Biochemist: The target is a gamma-butyrobetaine hydroxylase-like N-terminal domain-containing protein from Chloroflexota, possibly just one domain of it: MEQVILPDAINLEDDAVAILWEDAHRSPFPHRYLRLACPCANCVDEMSGKRTLDPDTVPREVKALDQMAVGKYGVQFLWSDAHYTGIYTYKVLRAACPCIICGEARASAKNSNGGSGSESGGG

The starting design is a 94-residue minibinder: QKRFVFVVKSADDADKVIDKLRRESPVASSSEFIKATRFARKLLLVLLELHGGAPLRVEVDLNKDGSFIATITDKNGKIVILDTKNGFAHSFNQ

Computed backbone of the complex, before any changes:
């Protein structure tokens, strides 16, 4: 089984949901970025995997207001638009880290796979 | 199994909901219950703010294990459901 890197801390900062991982990496997820990535059945069609959430329904200043661990594998957030149904797995969160280092790593992996697919932003 | 109904118009009213849950829960001191009620209180406050302080109708079904379902209805009839038994992991209003 592949090991999942776990968070040491999930901090709800003014500009970001910041995750400090157990390998000392820090992921600064902008609030709206993470809200738009919500994986729940109201935001993603479970059958097709396609995102159904209309970004225009999410306020530009949406914030994560609270967080709660789910088992040992994920986290739920309470969003300021009262949305709370998404469970973000730690594997998906780490893969979606928006920092420059992780972005470059995803870009390198995409180039080695060749040109037909687009795979950015996790998921 | 217990059911309670509240009208929530303020933070004080939200506190009354949480206080009733705490008084009636068989596991009021558990970490899980404390976190769930904190989350529920914040949800009530965010809904009050989004609706300009318009009253919310809150029905709570408290299970014997201390998990609960809160059904929150705003003045327009829009429904928000918080179910703490499944770690908030279930879908609602498809």
């Amino acid at each position: 089984m592949e090991q999942v890197i776990l968070p040491d801390a999930i901090n709800l900062e003014d500009d970001a949901v910041a995750i400090l991982w157990e390998d000392a990496h820090r992921s600064p997820f902008p609030h709206r970025y993470l809200r738009l990535a919500c994986p729940c059945a109201n935001c993603v069609d479970e059958m097709s995997g396609k995102r159904t959430l209309d970004p225009d329904t999410v306020p530009r200043e949406v914030k994560a207001l609270d967080q709660m661990a789910v088992g040992k594998y994920g986290v739920q957030f309470l969003w300021s638009d009262a949305h709370y149904t998404g469970i973000y797995t730690y594997k998906v969160l780490r893969a979606a880290c928006p920092c420059i280092i992780c972005g470059e790593a995803r870009a390198s992996a995409k180039n080695s796979n060749g040109g037909s697919g687009s795979e950015s932003g996790g998921g | 199994q217990k059911r309670f109904v509240f009208v929530v118009k303020s933070a004080d009213d939200a506190d009354k909901v949480i206080d009733k849950l705490r008084r009636e829960s068989p596991v009021a001191s558990s970490s899980e219950f404390i976190k769930a009620t904190r989350f529920a209180r914040k949800l009530l406050l965010v809904l009050l703010e989004l609706h300009g302080g318009a009253p919310l109708r809150v029905e709570v079904d408290l299970n014997k294990d201390g998990s609960f379902i809160a059904t929150i209805t705003d003045k327009n009839g829009k429904i928000v459901i918080l179910d703490t038994k499944n770690g908030f992991a279930h879908s609602f209003n498809q």

Where does it sit?

Structural biologist: Against the target's strands around Asp66, Met68 and Leu78, and the loop from Ser80 to Tyr84. The binder's second helix covers most of this, while its fourth strand meets target Tyr84. All structures and binding effects here are computed, not measured. Each variant is compared with the baseline, the best design so far.

Biochemist: Does changing binder Arg38 to Tyr and Val46 to Thr tend to improve or spoil binding?

Structural biologist: It tends to spoil predicted binding, so the baseline stays. Arg38 forms a salt bridge with target Asp66, and Val46 rests against target Ser80 and Ala82. Disturbing either could matter, but the variant cannot be placed reliably, so its contacts are unknown.

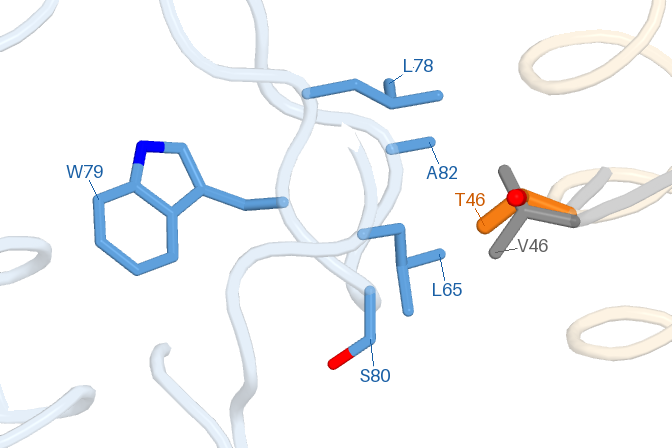
Val46 to Thr near target Ser80 and Ala82, with the old side chain gray, the new one orange and target residues blue. Only one of the repeated predictions is pictured each time, with dashes for its possible hydrogen bonds; the discussion ignores those that don't recur across predictions.

Biochemist: With Phe88 to Lys, would the binder hold on more firmly?

Structural biologist: No, about as firmly in the model, and it is not kept. This loop position merely trades a glancing contact with target Gln76 for one with target Ile87.

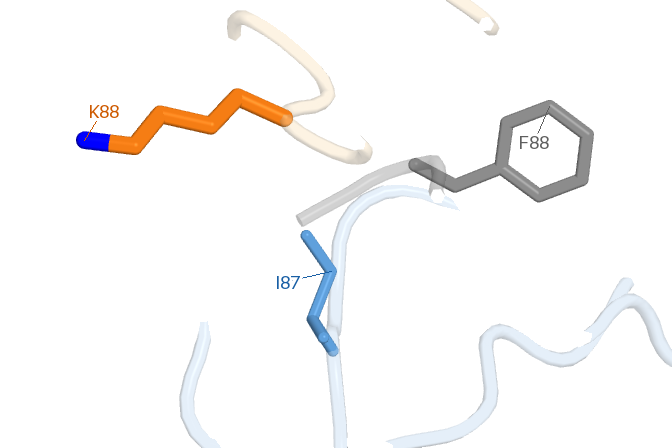
Phe88 to Lys near target Ile87, with the old binder laid onto the new pose.

Biochemist: Gain, loss or no change from Lys35 to His?

Structural biologist: A predicted loss, so lysine stays. This helix residue has no consistent target contact in the baseline, and the variant's placement is uncertain, so the contacts offer no explanation.

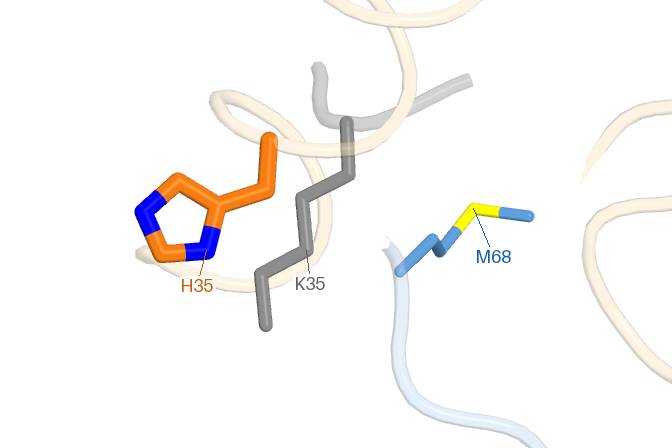
Lys35 to His near target Met68.

Biochemist: Will Phe88 to Arg with Phe92 to Ile let the binder engage more strongly?

Structural biologist: No, about as strongly by prediction, and neither is retained. Arg88 only grazes target Gln76 and Ile87, while loop position 92 has no lasting contact before or after.

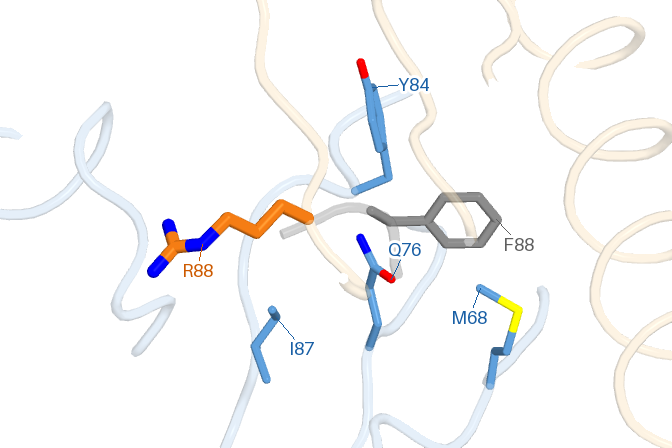
Phe88 to Arg near target Met68, Gln76, Tyr84 and Ile87.

Biochemist: Does Ala36 to Leu with Leu50 to Lys strengthen or weaken the complex?

Structural biologist: It strengthens the modelled complex, and both helix replacements enter the baseline. Leu36 reaches target Met68, which alanine does not, and binder Phe88 gains contact with target Val70. Lys50 keeps leucine's packing against target Ala82 but not Asp81. Covering the hydrophobic methionine may help, as may a positive charge near the aspartate, but the two cannot be separated.

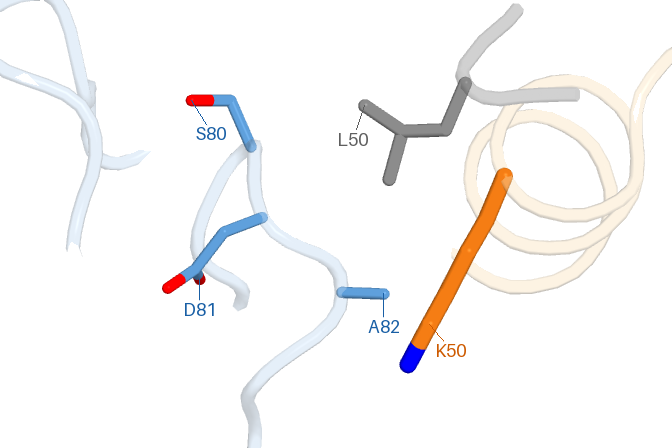
Leu50 to Lys near target Ser80, Asp81 and Ala82.

Biochemist: Is Val80 to Tyr likely to improve binding or spoil it?

Structural biologist: It is expected to improve it, and is carried forward. Both side chains lie against target Tyr84 from the fourth strand, but an aromatic ring probably offers a broader surface. Binder Ile81 regains the backbone hydrogen bond to that tyrosine seen in the starting design, although Lys50 loses its packing against target Ala82.

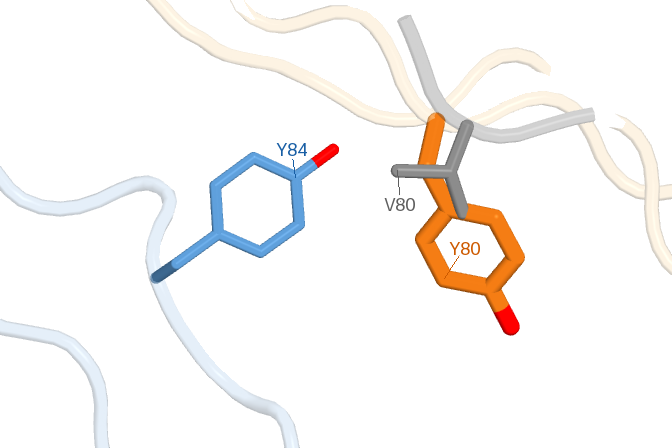
Val80 to Tyr beside target Tyr84.

Biochemist: Would Phe39 to Ile with Leu82 to Arg give a firmer hold?

Structural biologist: No, a looser predicted hold, so both are dropped. From the helix, Phe39 spans target Asp66 to Met68 and Gln76 to Leu78, with a backbone hydrogen bond to Asp66. The smaller isoleucine keeps only the packing against Asp66, Met68 and Leu78. Arg82 loses leucine's faint contact with target Met68. Poorer coverage of the strands is a plausible cause, though the arginine may contribute.

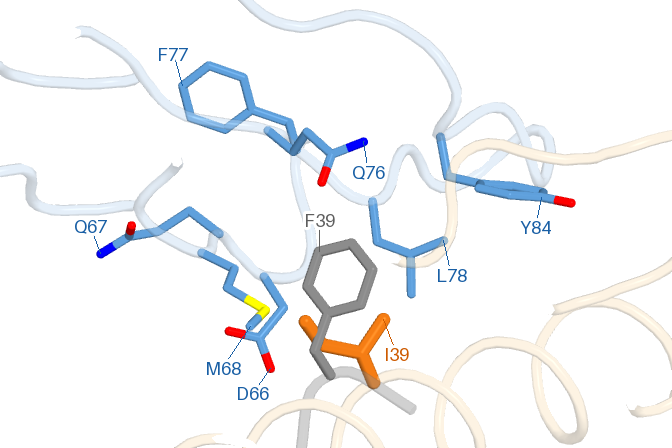
Phe39 to Ile near target Asp66, Met68, Phe77 and Leu78.

Biochemist: Is Val5 to Thr with Leu36 to Lys a gain, a loss or no change?

Structural biologist: A computed gain, and both join the baseline. Position 5, in the first strand, has no regular target contact either way, and Lys36 lies against target Met68 as leucine does. Lysine's long hydrocarbon stem allows such packing, but the contacts do not explain the improvement.

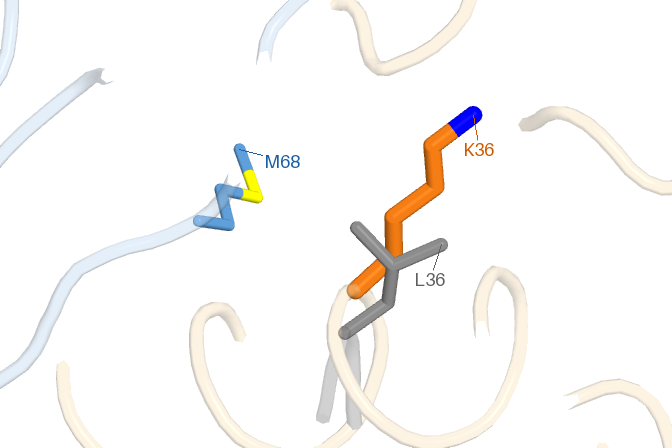
Leu36 to Lys beside target Met68.

Biochemist: Will Tyr80 to Leu with Ile81 to Leu make the binder engage more strongly?

Structural biologist: No, far less strongly in the prediction, so the baseline stands. Leu80 still meets target Tyr84, but Leu81 only brushes it, without isoleucine's backbone hydrogen bond. Losing the ring, the bond or both may be responsible.

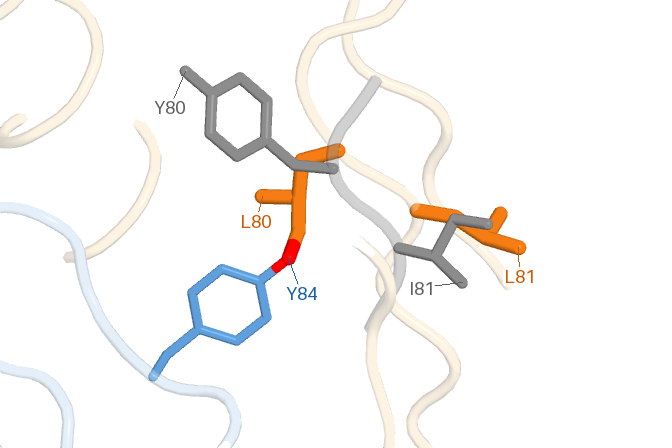
Tyr80 to Leu and Ile81 to Leu beside target Tyr84.

Biochemist: Does Val46 to His with Ala89 to Ile strengthen or weaken the complex?

Structural biologist: It greatly weakens the predicted complex, and neither is kept. In the baseline, Val46 sits against target Ala82, and loop residue Ala89 against target Tyr84 and Thr85. Larger side chains might crowd these spots, but there is no dependable arrangement of the variant to inspect.

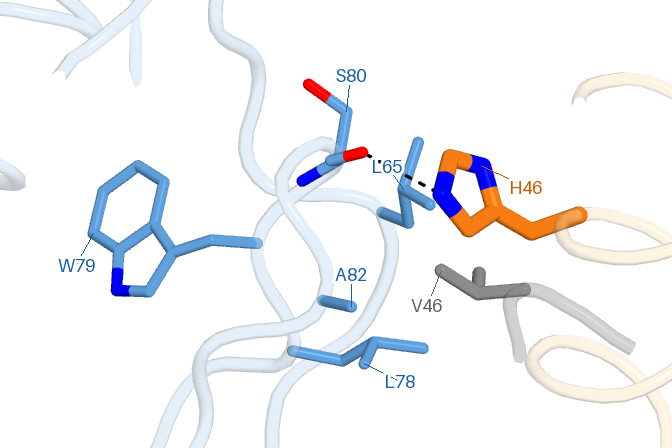
Val46 to His near target Leu65, Leu78, Ser80 and Ala82.

Biochemist: Does Ile81 to Tyr with Gly87 to Leu tend to improve or spoil binding?

Structural biologist: It tends to improve modelled binding, and this becomes the baseline. Tyr81 keeps the backbone hydrogen bond to target Tyr84, while Leu87 settles against target Met68 and Gln76, where glycine offers almost nothing. The binder shifts, bringing its Lys35 against Met68 too, and its loop residues Asn86 and Phe88 form backbone-to-backbone hydrogen bonds with target Gly71 and Ala69, respectively. These gains seem to outweigh losses such as Arg38's hydrogen bond to target Gln67, though neither replacement can take sole credit.

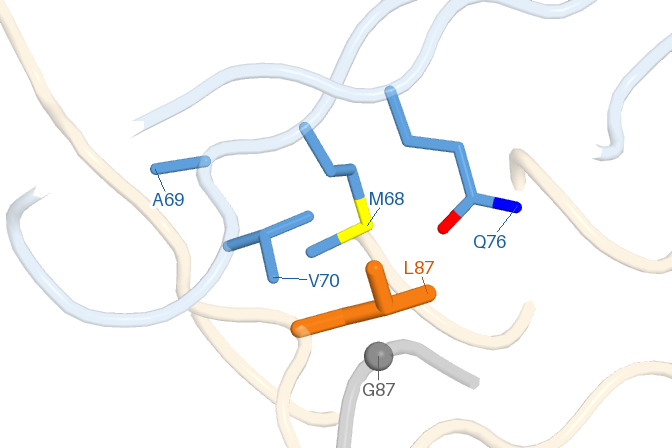
Gly87 to Leu near target Met68, Ala69, Val70 and Gln76, with the old binder laid onto the new pose.

Biochemist: With Leu43 to Trp and Tyr80 to Ala, would it hold more firmly?

Structural biologist: No, far less firmly by computation, so both are discarded. On the helix, Trp43 contacts target Leu78 and Tyr84 as leucine does, but Ala80 no longer reaches Tyr84. The loop's backbone bonds to target Ala69 and Gly71 also disappear. That fits a need for the ring at position 80, although tryptophan's bulk could also hurt.

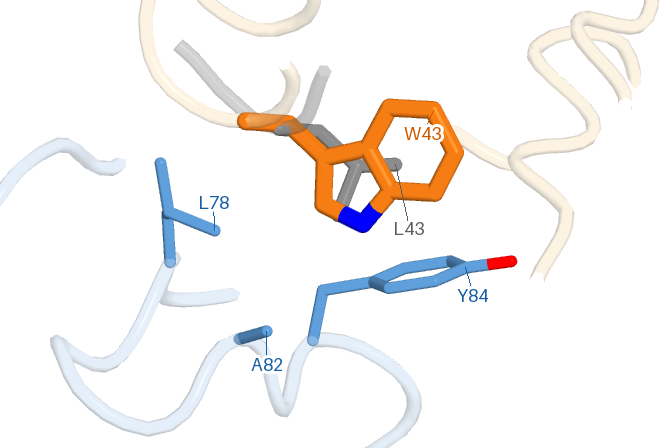
Leu43 to Trp near target Leu78, Ala82 and Tyr84.

Biochemist: Gain, loss or no change from Val46 to Met with Ala89 to Ile?

Structural biologist: A large predicted loss, leaving the baseline unchanged. Met46 adds target Leu65, Leu78 and Ser80 to valine's contact with Ala82, while Ile89 skims target Gly71 to Tyr73 instead of Met68. However, the binder moves, losing Asn86's bond to target Gly71 and Leu87's contact with target Gln76. Extra packing in one place may come at the expense of fit elsewhere.

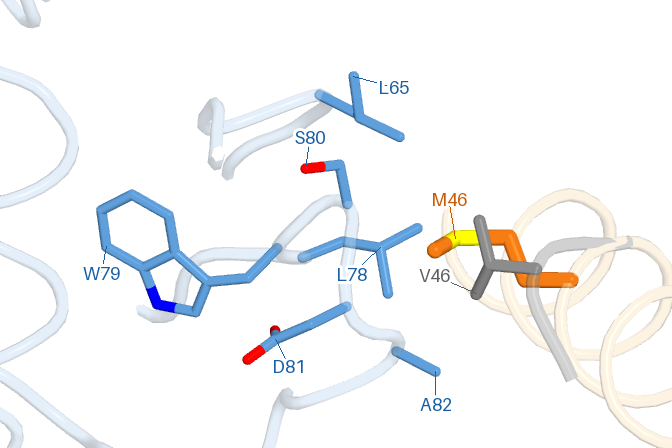
Val46 to Met near target Leu65, Leu78, Ser80 and Ala82.

Biochemist: Will Leu43 to Trp with Ala89 to Leu give stronger engagement?

Structural biologist: No, it is expected to be much weaker, and neither stays. Trp43 now only grazes target Leu78, Ala82 and Tyr84, and Leu89, like alanine, makes little contact. Binder Lys36 loses target Met68, and Phe39 loses target Asp66 and Phe77. Despite some new contacts elsewhere, the added bulk may unseat the helix.

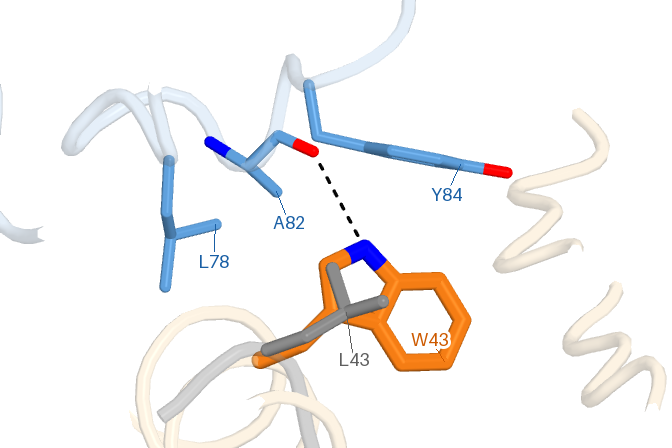
Leu43 to Trp beside target Leu78, Ala82 and Tyr84.

Biochemist: Does Phe92 to Trp with Asn93 to His strengthen or weaken the complex?

Structural biologist: It does neither in the model, so the baseline holds. In this baseline, Phe92 lies along target Pro7 to Ile10, and tryptophan covers the same stretch, suggesting that either ring suits it. Position 93 scarcely reaches target Asp8 in both.

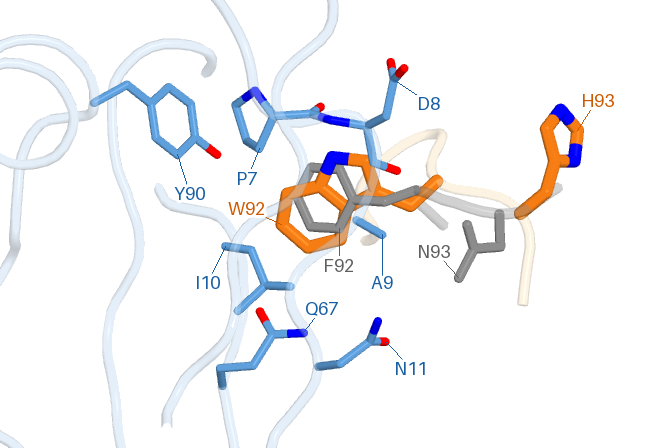
Phe92 to Trp and Asn93 to His near target Pro7, Asp8, Ala9 and Ile10.

Biochemist: Would Lys36 to Phe with Lys50 to Asp make the hold firmer?

Structural biologist: No, the computed hold is far looser, so both lysines remain. Phe36 still meets target Met68, but Asp50 loses lysine's light contact with target Asp81 and Ala82, and the loop's backbone bonds to target Ala69 and Gly71 are gone. Repulsion from Asp81 or the rigid ring at position 36 could be to blame.

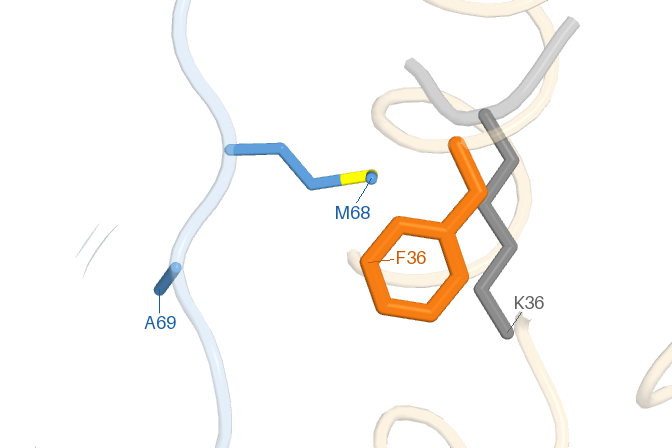
Lys36 to Phe near target Met68 and Ala69.

Biochemist: Is Phe39 to Tyr with Tyr80 to Lys likely to improve or spoil binding?

Structural biologist: It is predicted to spoil it badly, and neither is adopted. Tyr39 keeps most of phenylalanine's contacts but loses target Phe77, and Lys80 hardly reaches target Tyr84. The binder shifts and again loses the loop's backbone bonds. The added hydroxyl may fit poorly, and lysine probably cannot stand in for the ring.

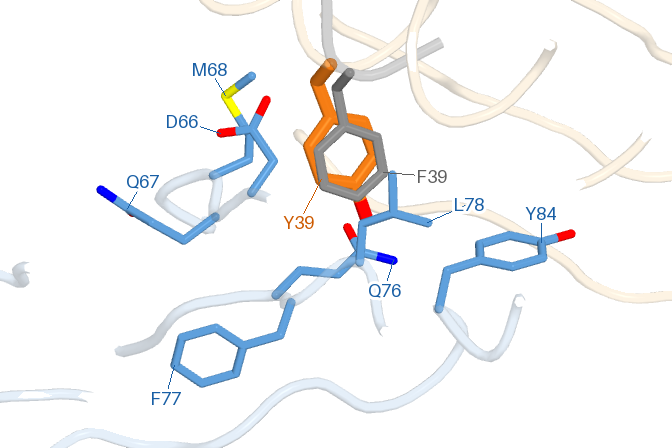
Phe39 to Tyr near target Asp66, Met68, Phe77 and Leu78.

Biochemist: Which design ranks best overall?

Structural biologist: The one carrying Val5 to Thr, Ala36 to Lys, Leu50 to Lys, Val80 to Tyr, Ile81 to Tyr and Gly87 to Leu. It ranks far above the start, with a confidently predicted interface: QKRFTFVVKSADDADKVIDKLRRESPVASSSEFIKKTRFARKLLLVLLEKHGGAPLRVEVDLNKDGSFIATITDKNGKIYYLDTKNLFAHSFNQ

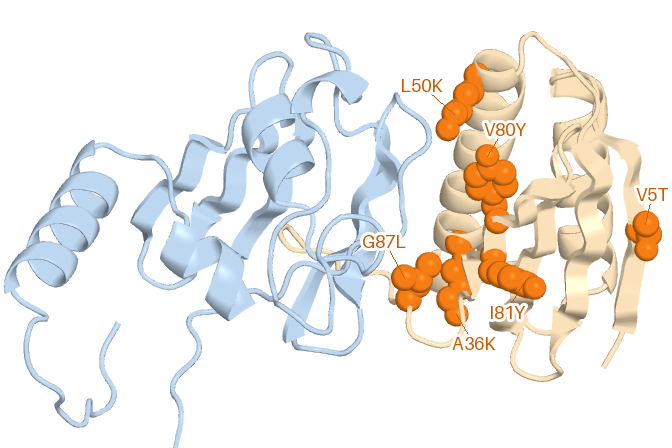
The whole final complex, with the target pale blue, the binder pale orange and side chains that differ from the start as orange spheres.

Biochemist: So what does this target want from a binder?

Structural biologist: On the helix, the predictions favor Phe39 across the target's strands, positive Arg38 and Lys42 beside target Asp66, and Lys35 and Lys36 against target Met68. Moderately sized hydrophobic residues, Leu43, Val46 and Leu47, cover target Leu78 and Ala82.

Beside target Tyr84, they favor Tyr80, the only improvement isolated by a single replacement, and a backbone hydrogen bond from position 81. In the following loop, they favor Leu87 against target Met68 and Gln76, with backbone pairing to target Ala69 and Gly71.

They disfavor histidine at binder position 35 and, on evidence from paired replacements only, extra bulk at 43, 46 or 89, replacing Phe39 or Tyr80, and combining Phe36 with Asp50.